Design review: a minibinder against a bacterial dUTPase-like domain-containing protein

Target sequence: MSILGINEIHKRIKKQALLLNLGKRELKNPEGVGIDLRLGSVHKIVKGGAFIEADSDTKLGKRKGVETKPVAEYLEGRKNQKEIVIKPQQYYLIQTVEWVNTPLDLMPIVHVRTSLFRAGLLLLNSKTDPGYQGKLTMGLANLSSFPVKLQLGARICNIIFYKIKGKTISYRGQHQGGRVSPKKTERQV

Starting binder, 63 residues: GDDDDDDDDDELDLQLKNVDIFLEMLEKAMKRDNKSESDREHDKEAIEYAKSLRKRLLERKRR

Structure prediction before any mutation:
């Protein structure tokens, strides 16, 4: 069992483009076991009605997502970045600045930075499967009764990489790109 | 000063190199047979992202 140390992560960045669009701090300080990722965009759900259908004996279930709109985006090369208020008791979808190219021998896991959960923010994520390529999309909820301000480009979470032992089990339906808004109803995989 | 990201050409050169590696990987992956339509669409999105990032990095370097 092993977690990649920062030197191994940087080797993978240089050889395999494991991560793209890293912040300056993460490129220069090769210590520890993870890379901080920055807030790249914030989105609100503007139309609900999501549905996740159970599989039948003969077909995989359908799914229908929600509709979202971006409310803030990180602007590369700009010194002044937008601040967004995460309102009390509200739920947002967010994406990272960074793009992840997960090889078949690694499984990334993301952890919220302490500053966010100490402020009352809950960061919701799922595992990222080997072979995934894209920005990371996560849920962000403010569980406190008080607003929290986040600046676009702030470091919000940390990604670590687990080395997979043995063969990766055949996985159908890995989807690339990291979409926030689904295009249409589709079959699950 | 030392904290000015706009002056770090070594960082920008490293990131450009990484983008070029990614584009090479994508070009090879697109030549493989037996990709689904969904996989091909995602490859195109990845290429568009990589090209856009490359353009933005070059613009930052020239400033």
């Amino acid at each position: 069992m092993s977690i990649l140390g920062i030197n191994e992560i940087h080797k993978r960045i240089k050889k395999q483009a494991l991560l793209l669009n890293l912040g300056k701090r993460e490129l220069k300080n090769p210590e520890g076991v993870g890379i901080d990722l920055r807030l790249g965009s914030v989105h609100k759900i503007v139309k609900g009605g999501a549905f996740i259908e159970a599989d039948s004996d003969t077909k995989l279930g359908k799914r229908k997502g929600v509709e979202t709109k971006p409310v803030a985006e990180y602007l590369e090369g700009r010194k002044n970045q937008k601040e967004i208020v995460i309102k009390p008791q509200q739920y947002y979808l967010i994406q990272t600045v960074e793009w992840v190219n997960t090889p078949l021998d690694l499984m990334p896991i993301v952890h919220v930075r302490t500053s966010l959960f100490r402020a009352g923010l809950l960061l919701l994520n799922s595992k990222t499967d080997p072979g995934y390529q894209g920005k990371l999309t996560m849920g962000l909820a403010n569980l406190s009764s008080f607003p929290v301000k986040l600046q676009l480009g702030a470091r919000i979470c940390n990604i670590i990489f687990y080395k997979i032992k043995g063969k990766t089990i055949s996985y159908r339906g890995q989807h690339q790109g990291g979409r926030v808004s689904p295009k249409k109803t589709e079959r699950q995989v | 000063g030392d904290d000015d990201d706009d002056d770090d050409d070594d960082e920008l050169d490293l990131q450009l190199k990484n983008v070029d590696i990614f584009l090479e990987m994508l070009e090879k992956a697109m030549k493989r047979d037996n990709k689904s339509e969904s996989d091909r669409e995602h490859d195109k999105e990845a290429i568009e992202y990589a090209k856009s990032l490359r353009k933005r990095l070059l613009e930052r370097k020239r400033r």

The binder began as an acidic N-terminal loop followed by two helices. Its first helix lay along the target from Ile13 to Leu27 and set Phe22 against target Leu20, Trp99 and Asn101. Its second helix reached target Asn21, Glu76, Gly77, Trp99 and Gln176, among others, while binder Asp8 paired with target Lys24 and Lys28. Every structure and outcome described here was computed, and none was measured in an experiment.

1. D2N/I21Q/R56E was a large predicted regression from the starting design, which remained the current lead. Binder Arg56 had formed a salt bridge with target Glu76, Ile21 had grazed target Lys14 through Ala17, and Asp2 had no consistent partner. The mutant could not be placed reliably. Glutamate at position 56 may have repelled Glu76, but its effect was not separated from the other two substitutions.

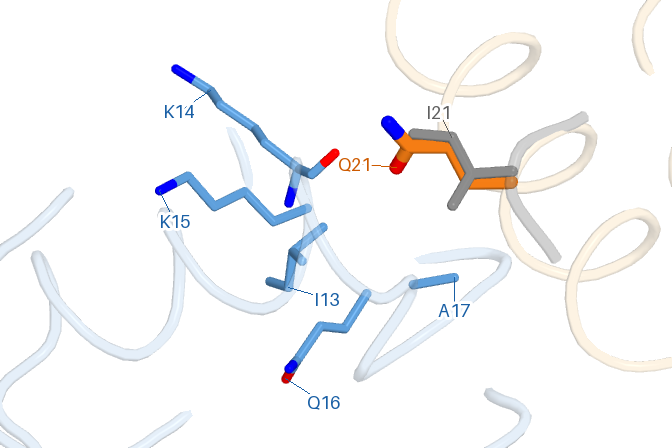
I21Q, laid onto the earlier pose near target Ile13 through Ala17, with the old side chain gray, the new one orange and target residues blue. In every panel, a dashed line is a polar contact in that particular model; the text follows the consensus of the predictions, so the two can differ.

2. Q15N strengthened the predicted interaction and became the current lead. Binder Gln15 had hydrogen-bonded to the backbone of target Leu22 and rested against Leu27. Asparagine, one methylene shorter, kept the bond and lay against target Asn21 instead. Nearby, binder Leu14 moved from target Lys14 to Leu27, Ile21 met target Lys14, Asn18 loosened from target Ile13, and Asp7 replaced Asp8 as the partner of target Lys28. The shorter amide probably let the helix seat better.

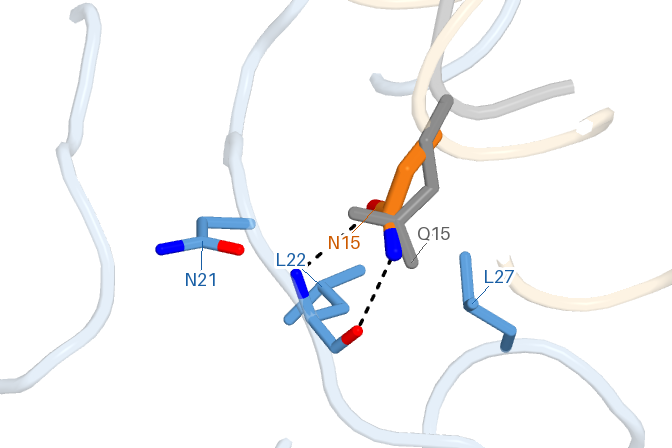
Q15N with target Asn21, Leu22 and Leu27.

3. With E45D/L53K/R56W, the binder was expected to bind far less strongly than the current lead. Binder Leu53 had rested on target Asn21, Arg56 had paired with target Glu76, and Glu45 had only skimmed the surface. No dependable pose emerged. The mutant both charged a nonpolar contact and removed a salt-bridge partner, and either could have contributed.

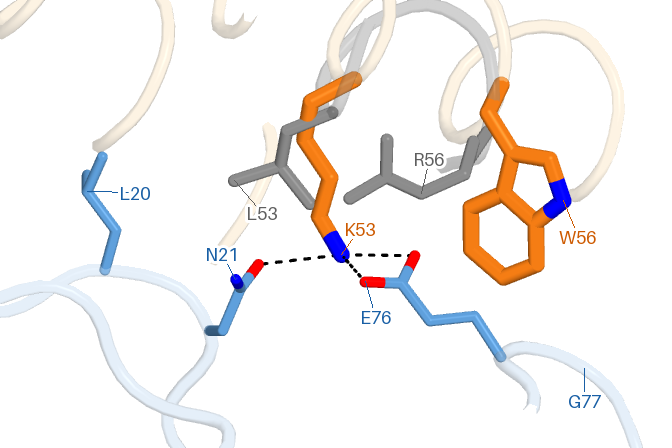
L53K and R56W with target Leu20, Asn21, Glu76 and Gly77.

4. The modelled interface after I21N/M25Q/R56M was less stable. Binder Ile21 and Met25 had packed against target Lys14 and Gln16, whereas the new amides hydrogen-bonded to the backbones of target Lys14 and Lys15. Binder Met56 still touched target Glu76 but had no charge to pair with it. The new bonds apparently did not repay the lost packing and salt bridge.

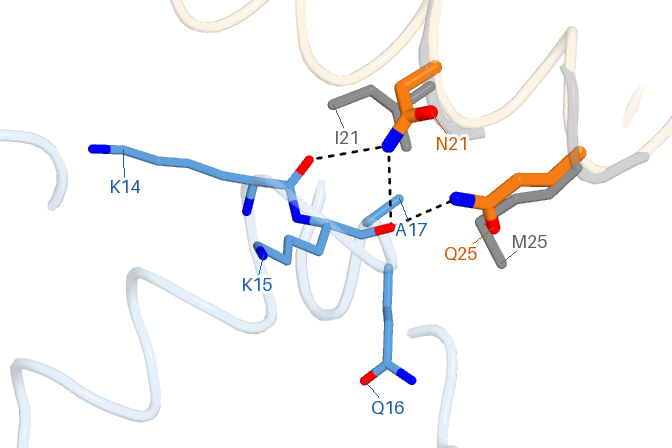
I21N and M25Q with target Lys14 through Ala17.

5. M25Q alone made no appreciable difference to predicted binding and was not kept. Binder Gln25 preserved methionine's contact with target Gln16 and added a hydrogen bond to the Lys15 backbone, perhaps gaining little over bonding to water. This pointed to I21N, R56M or the combination as the source of the previous mutant's loss.

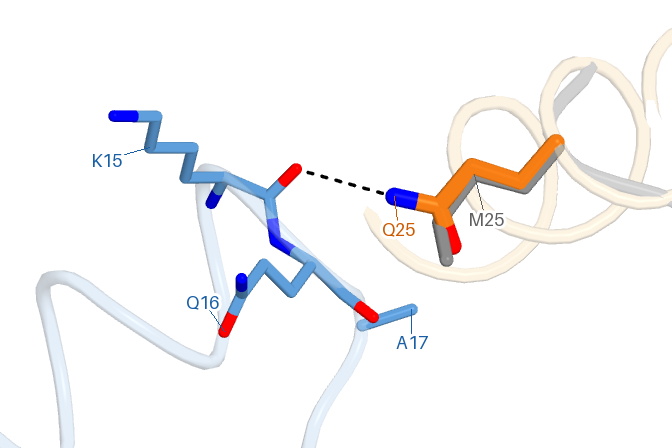
M25Q with target Lys15, Gln16 and Ala17.

6. L53K alone marked a large computed step back from the current lead. Binder Leu53 had packed against target Asn21, and with lysine there the binder had no well-defined position. A charge may be costly in this spot, or leucine may also help hold the two helices together. This substitution was enough to account for a loss like that of mutant 3, though it did not clear the other two made there.

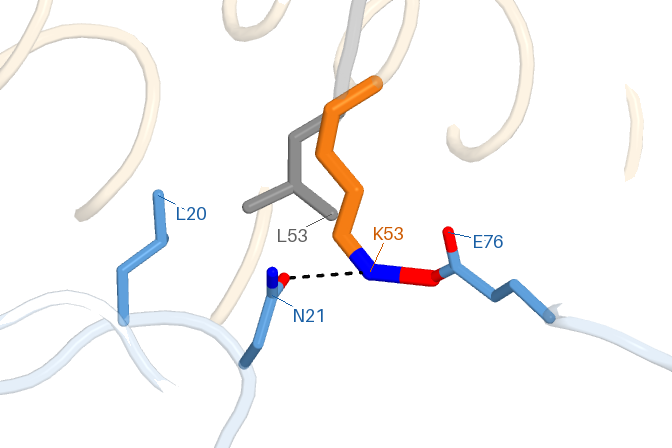
L53K with target Leu20, Asn21 and Glu76.

7. F22L/S38W/L53Q greatly weakened the predicted interaction. In the current lead, binder Phe22 lay among target Ala17, Leu20, Trp99, Asn101 and Gln133, Leu53 met target Asn21, and Ser38 had no lasting contact. The mutant's placement was too uncertain to read. Shrinking the aromatic side chain and making position 53 polar were both plausible causes.

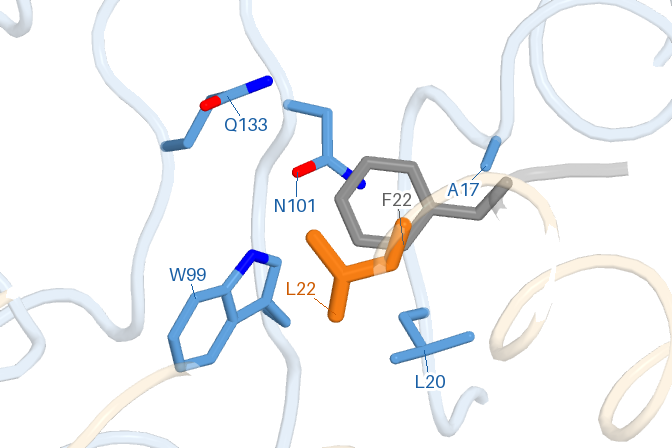
F22L with target Ala17, Leu20, Trp99, Asn101 and Gln133.

8. With D7E, the binder was expected to bind about as strongly, and the current lead stood. Binder Asp7 had touched target Lys24 and formed a salt bridge with Lys28, while the longer glutamate kept only the Lys24 contact. That particular bridge, made from a presumably mobile loop, seemed to be worth little.

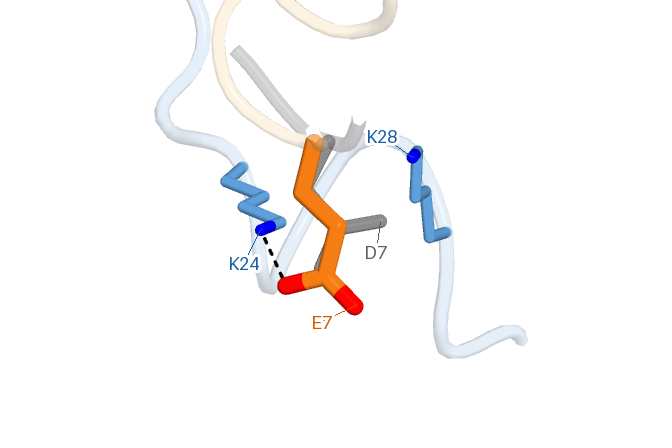
D7E with target Lys24 and Lys28.

9. The interface after V19A/F22W/L53F was predicted to be far less stable. Binder Val19 had only brushed target Leu20, Phe22 had occupied the patch around target Leu20 and Trp99, and Leu53 had met target Asn21. No reliable arrangement was found for the mutant. Larger side chains at 22 and 53 may have crowded the interface, suggesting that hydrophobicity alone was not enough, but neither was tested separately.

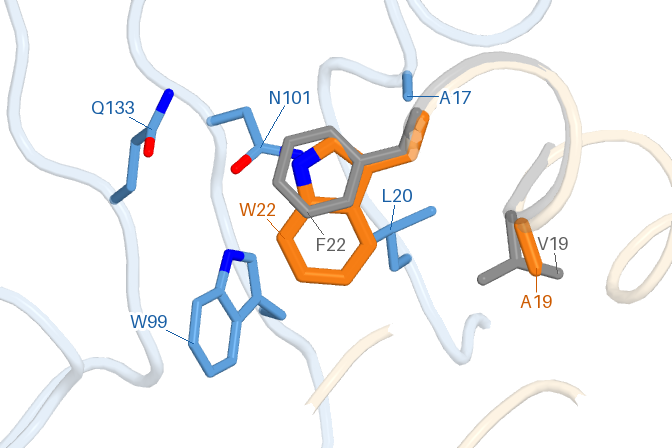
F22W and V19A with target Ala17, Leu20, Trp99, Asn101 and Gln133.

10. H42Q made the binder bind no differently in the prediction and was set aside. Binder Gln42 lay against target Gln176 just as histidine had. A polar side chain of similar reach apparently served as well as the ring.

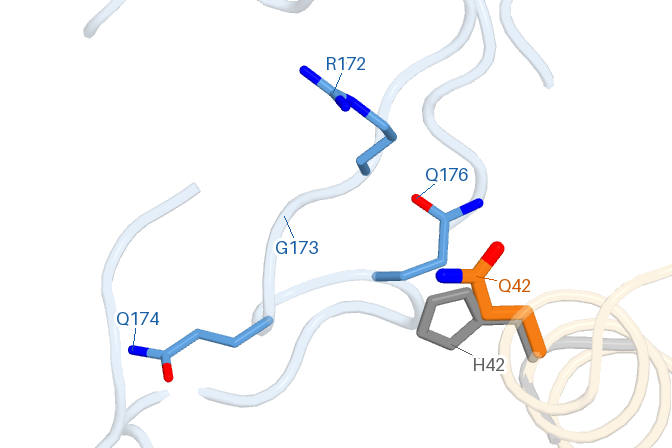
H42Q with target Arg172, Gly173, Gln174 and Gln176.

11. D10E/E11V/N18H was a predicted improvement and became the current lead, carrying Q15N with it. Binder Asp10 had lacked a steady partner, but the longer Glu10 reached target Lys28 and formed a salt bridge. Val11 kept the contacts with target Lys24 and Leu27 and added Lys28, a reasonable fit for a small nonpolar group among leucine and the hydrocarbon stems of lysines. His18 packed against target Ile13, which Asn18 had only grazed. Binder Asp8 also took back the Lys28 bridge from Asp7, and Ala46 met target Trp99. The gain could not be assigned to any one substitution.

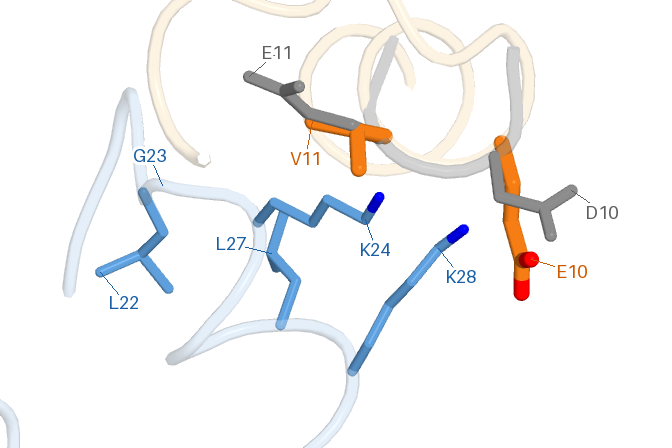
E11V and D10E with target Leu22, Gly23, Lys24, Leu27 and Lys28.

12. Y49W weakened the modelled interaction. Like tyrosine, binder Trp49 lay against target Trp99, and it also reached Leu20. However, binder Phe22 lost target Gln133, and Arg56 lost its packing against target Glu76. The bulkier ring probably gained its extra contact by disturbing the fit elsewhere.

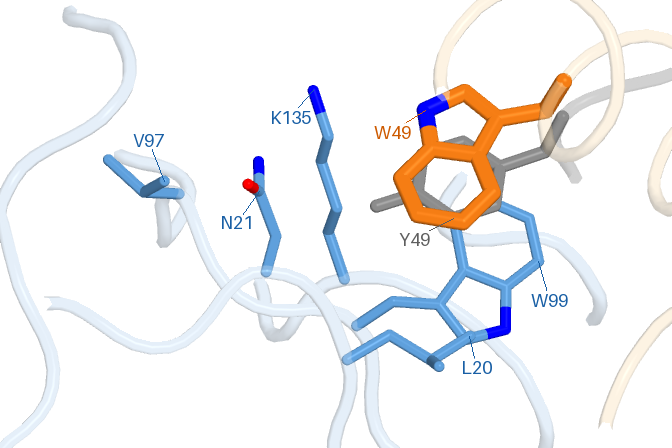
Y49W with target Leu20, Asn21, Val97, Trp99 and Lys135.

13. With E24A, the binder was expected to hold the target about as tightly, and the substitution was not adopted. Neither glutamate nor alanine at binder position 24 made a persistent target contact, consistent with a position outside the interface.

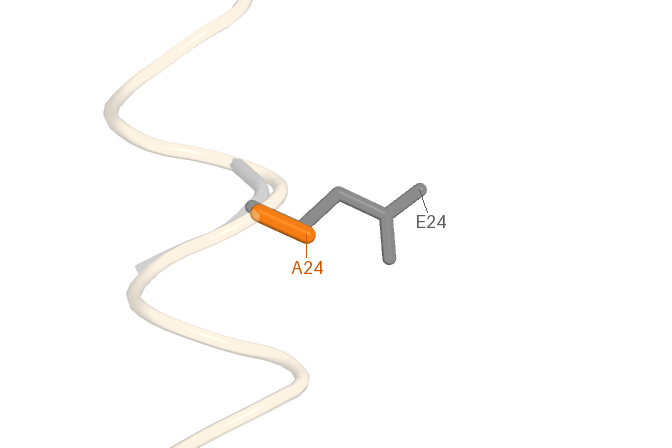
E24A, with no target residue near enough to be drawn.

14. The computed interface after D5E/E10R/F22L was far less stable. Binder Leu22 kept target Ala17, Leu20 and Asn101 but did not reach Trp99 or Gln133 as phenylalanine had. Arg10 gave up the salt bridge to target Lys28, whose charge it now shared, and Glu5 lost a faint contact with target Gly77 and Lys79. New packing between binder Ile21 and target Gln16 did not compensate. Every mutant that replaced Phe22 had now fared badly, although always with other substitutions present.

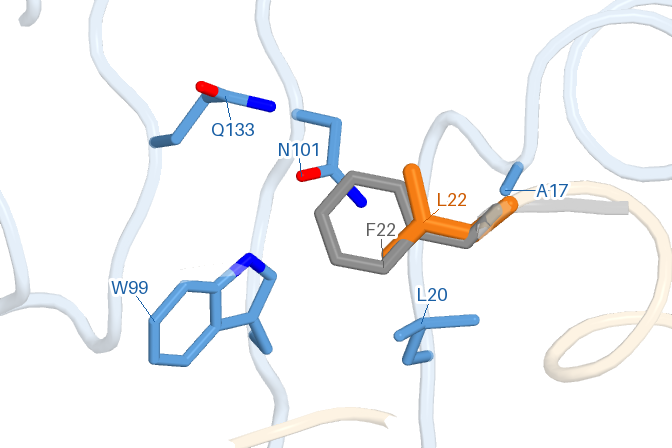
F22L with target Ala17, Leu20, Trp99, Asn101 and Gln133.

15. D4E/D5A/D7E made the binder bind better in the prediction, and all three entered the current lead. Binder Asp5 had hovered at the edge of a target loop, whereas Ala5 settled against its Gly77, Arg78 and Lys79 and made a backbone-to-backbone hydrogen bond with Gly77. Binder Asp3 gained a salt bridge to target Arg78 and Asp2 a backbone hydrogen bond to target Lys79, while Arg56 lost its packing against target Glu76. Binder Glu4 and Glu7 made only glancing contacts. The small, neutral alanine plausibly let the two loops close together, though it was never tested alone.

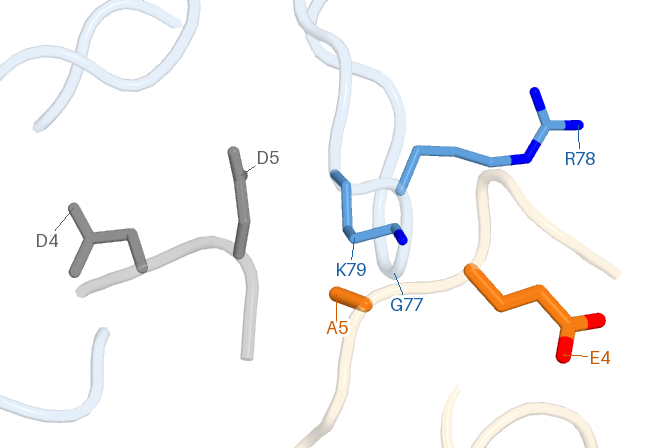
D5A and D4E with target Gly77, Arg78 and Lys79, the old binder laid onto the new pose.

16. E10D/H18S/Y49P was a predicted regression from the current lead. Binder Asp10 retained the salt bridge to target Lys28, and Pro49 still touched target Trp99, but Ser18 only skimmed target Ile13, where histidine had packed. Binder Phe22 lost target Ala17, although Ile21 gained target Gln16 and Ala17, and Asn15 bonded to the backbone of target Asn21. Likely causes were the smaller side chain at 18 and the proline in the second helix, since proline cannot donate a helical backbone hydrogen bond.

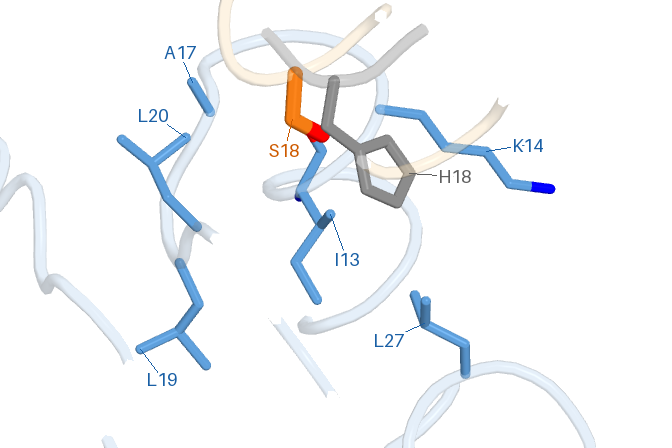
H18S with target Ile13, Lys14, Ala17, Leu19, Leu20 and Leu27.

17. With D3L/D8S/R63K, the binder was expected to bind less strongly. Binder Asp3 had paired with target Arg78 and hydrogen-bonded to Lys79 and Asn80, but leucine merely brushed Gly77. Ser8 lost the salt bridges to target Lys24 and Lys28, and Lys63 lost arginine's hydrogen bond to the backbone of target Gly77. The backbone bonds from binder Asp2 and Ala5 also disappeared, while Arg56 regained packing against target Glu76. The N-terminal loop seemed to have loosened, with no single substitution shown to be responsible.

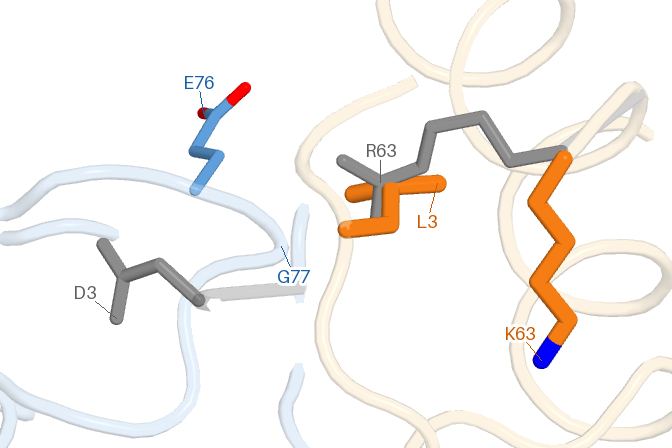
D3L and R63K with target Glu76 and Gly77, the old binder laid onto the new pose.

18. The modelled interface after D3A/M25Q/H42Q was about as stable as before, leaving the current lead in place. Binder Ala3 gave up target Arg78 and Asn80 but kept the backbone-to-backbone bond with Lys79. Gln25 and Gln42 behaved as they had singly. Binder Tyr49 gained target Leu20, while Asp2 lost its bond and Ala5 its packing to target Lys79. Set beside mutant 17, this suggested that backbone pairing at position 3, or the contacts of binder Asp8 and Arg63, mattered more than the Asp3 side chain.

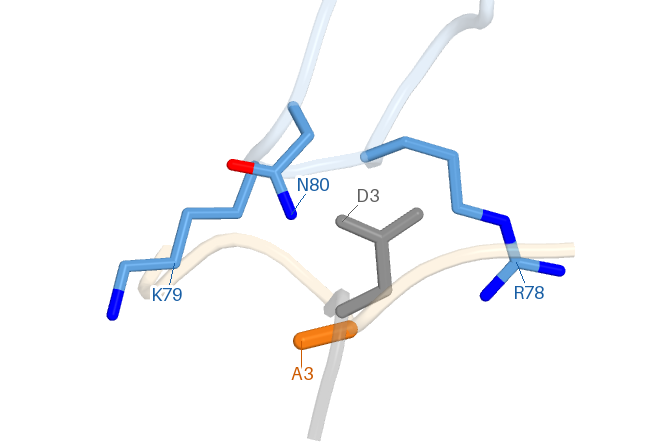
D3A with target Arg78, Lys79 and Asn80.

The best design overall was mutant 15, which carried D4E/D5A/D7E/D10E/E11V/Q15N/N18H. It was predicted to bind far better than the starting design, and its interface was modelled with confidence.

Final binder: GDDEADEDDEVLDLNLKHVDIFLEMLEKAMKRDNKSESDREHDKEAIEYAKSLRKRLLERKRR

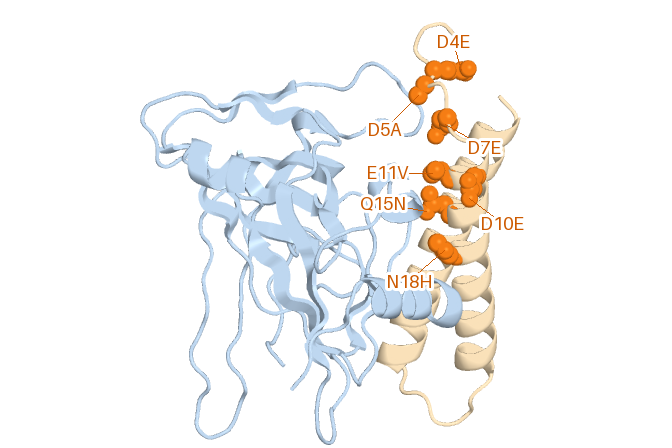
The whole final complex, with the target pale blue, the binder pale orange and side chains that differ from the start shown as orange spheres.

The predictions favored a closely fitted nonpolar center: binder Phe22 against target Ala17, Leu20, Asn101 and Gln133, Tyr49 on target Trp99, and Leu53 on target Asn21. Along the binder's first helix, they favored a short amide at 15 bonded to the backbone of target Leu22, the only gain traced to a single substitution. As a group, they also favored binder Glu10 near target Lys28, Val11 among target Lys24, Leu27 and Lys28, and His18 on target Ile13.

Around that center, the favored design matched charges, with binder Asp8 facing target Lys24 and Lys28, and binder Arg56 and Arg60 facing target Glu76. It also had a small residue at binder position 5 and backbone pairing with target Gly77 and Lys79. Binder positions 7, 24, 25 and 42 tolerated the substitutions tried, and position 3 accepted alanine in combination.

The clearest things to avoid, by these predictions, were lysine at binder position 53 and tryptophan at 49. Combined mutants also argued, less directly, against replacing Phe22 or Arg56, making Ile21 polar, putting proline in the second helix, and removing the acidic side chains that faced the target's Lys24 and Lys28.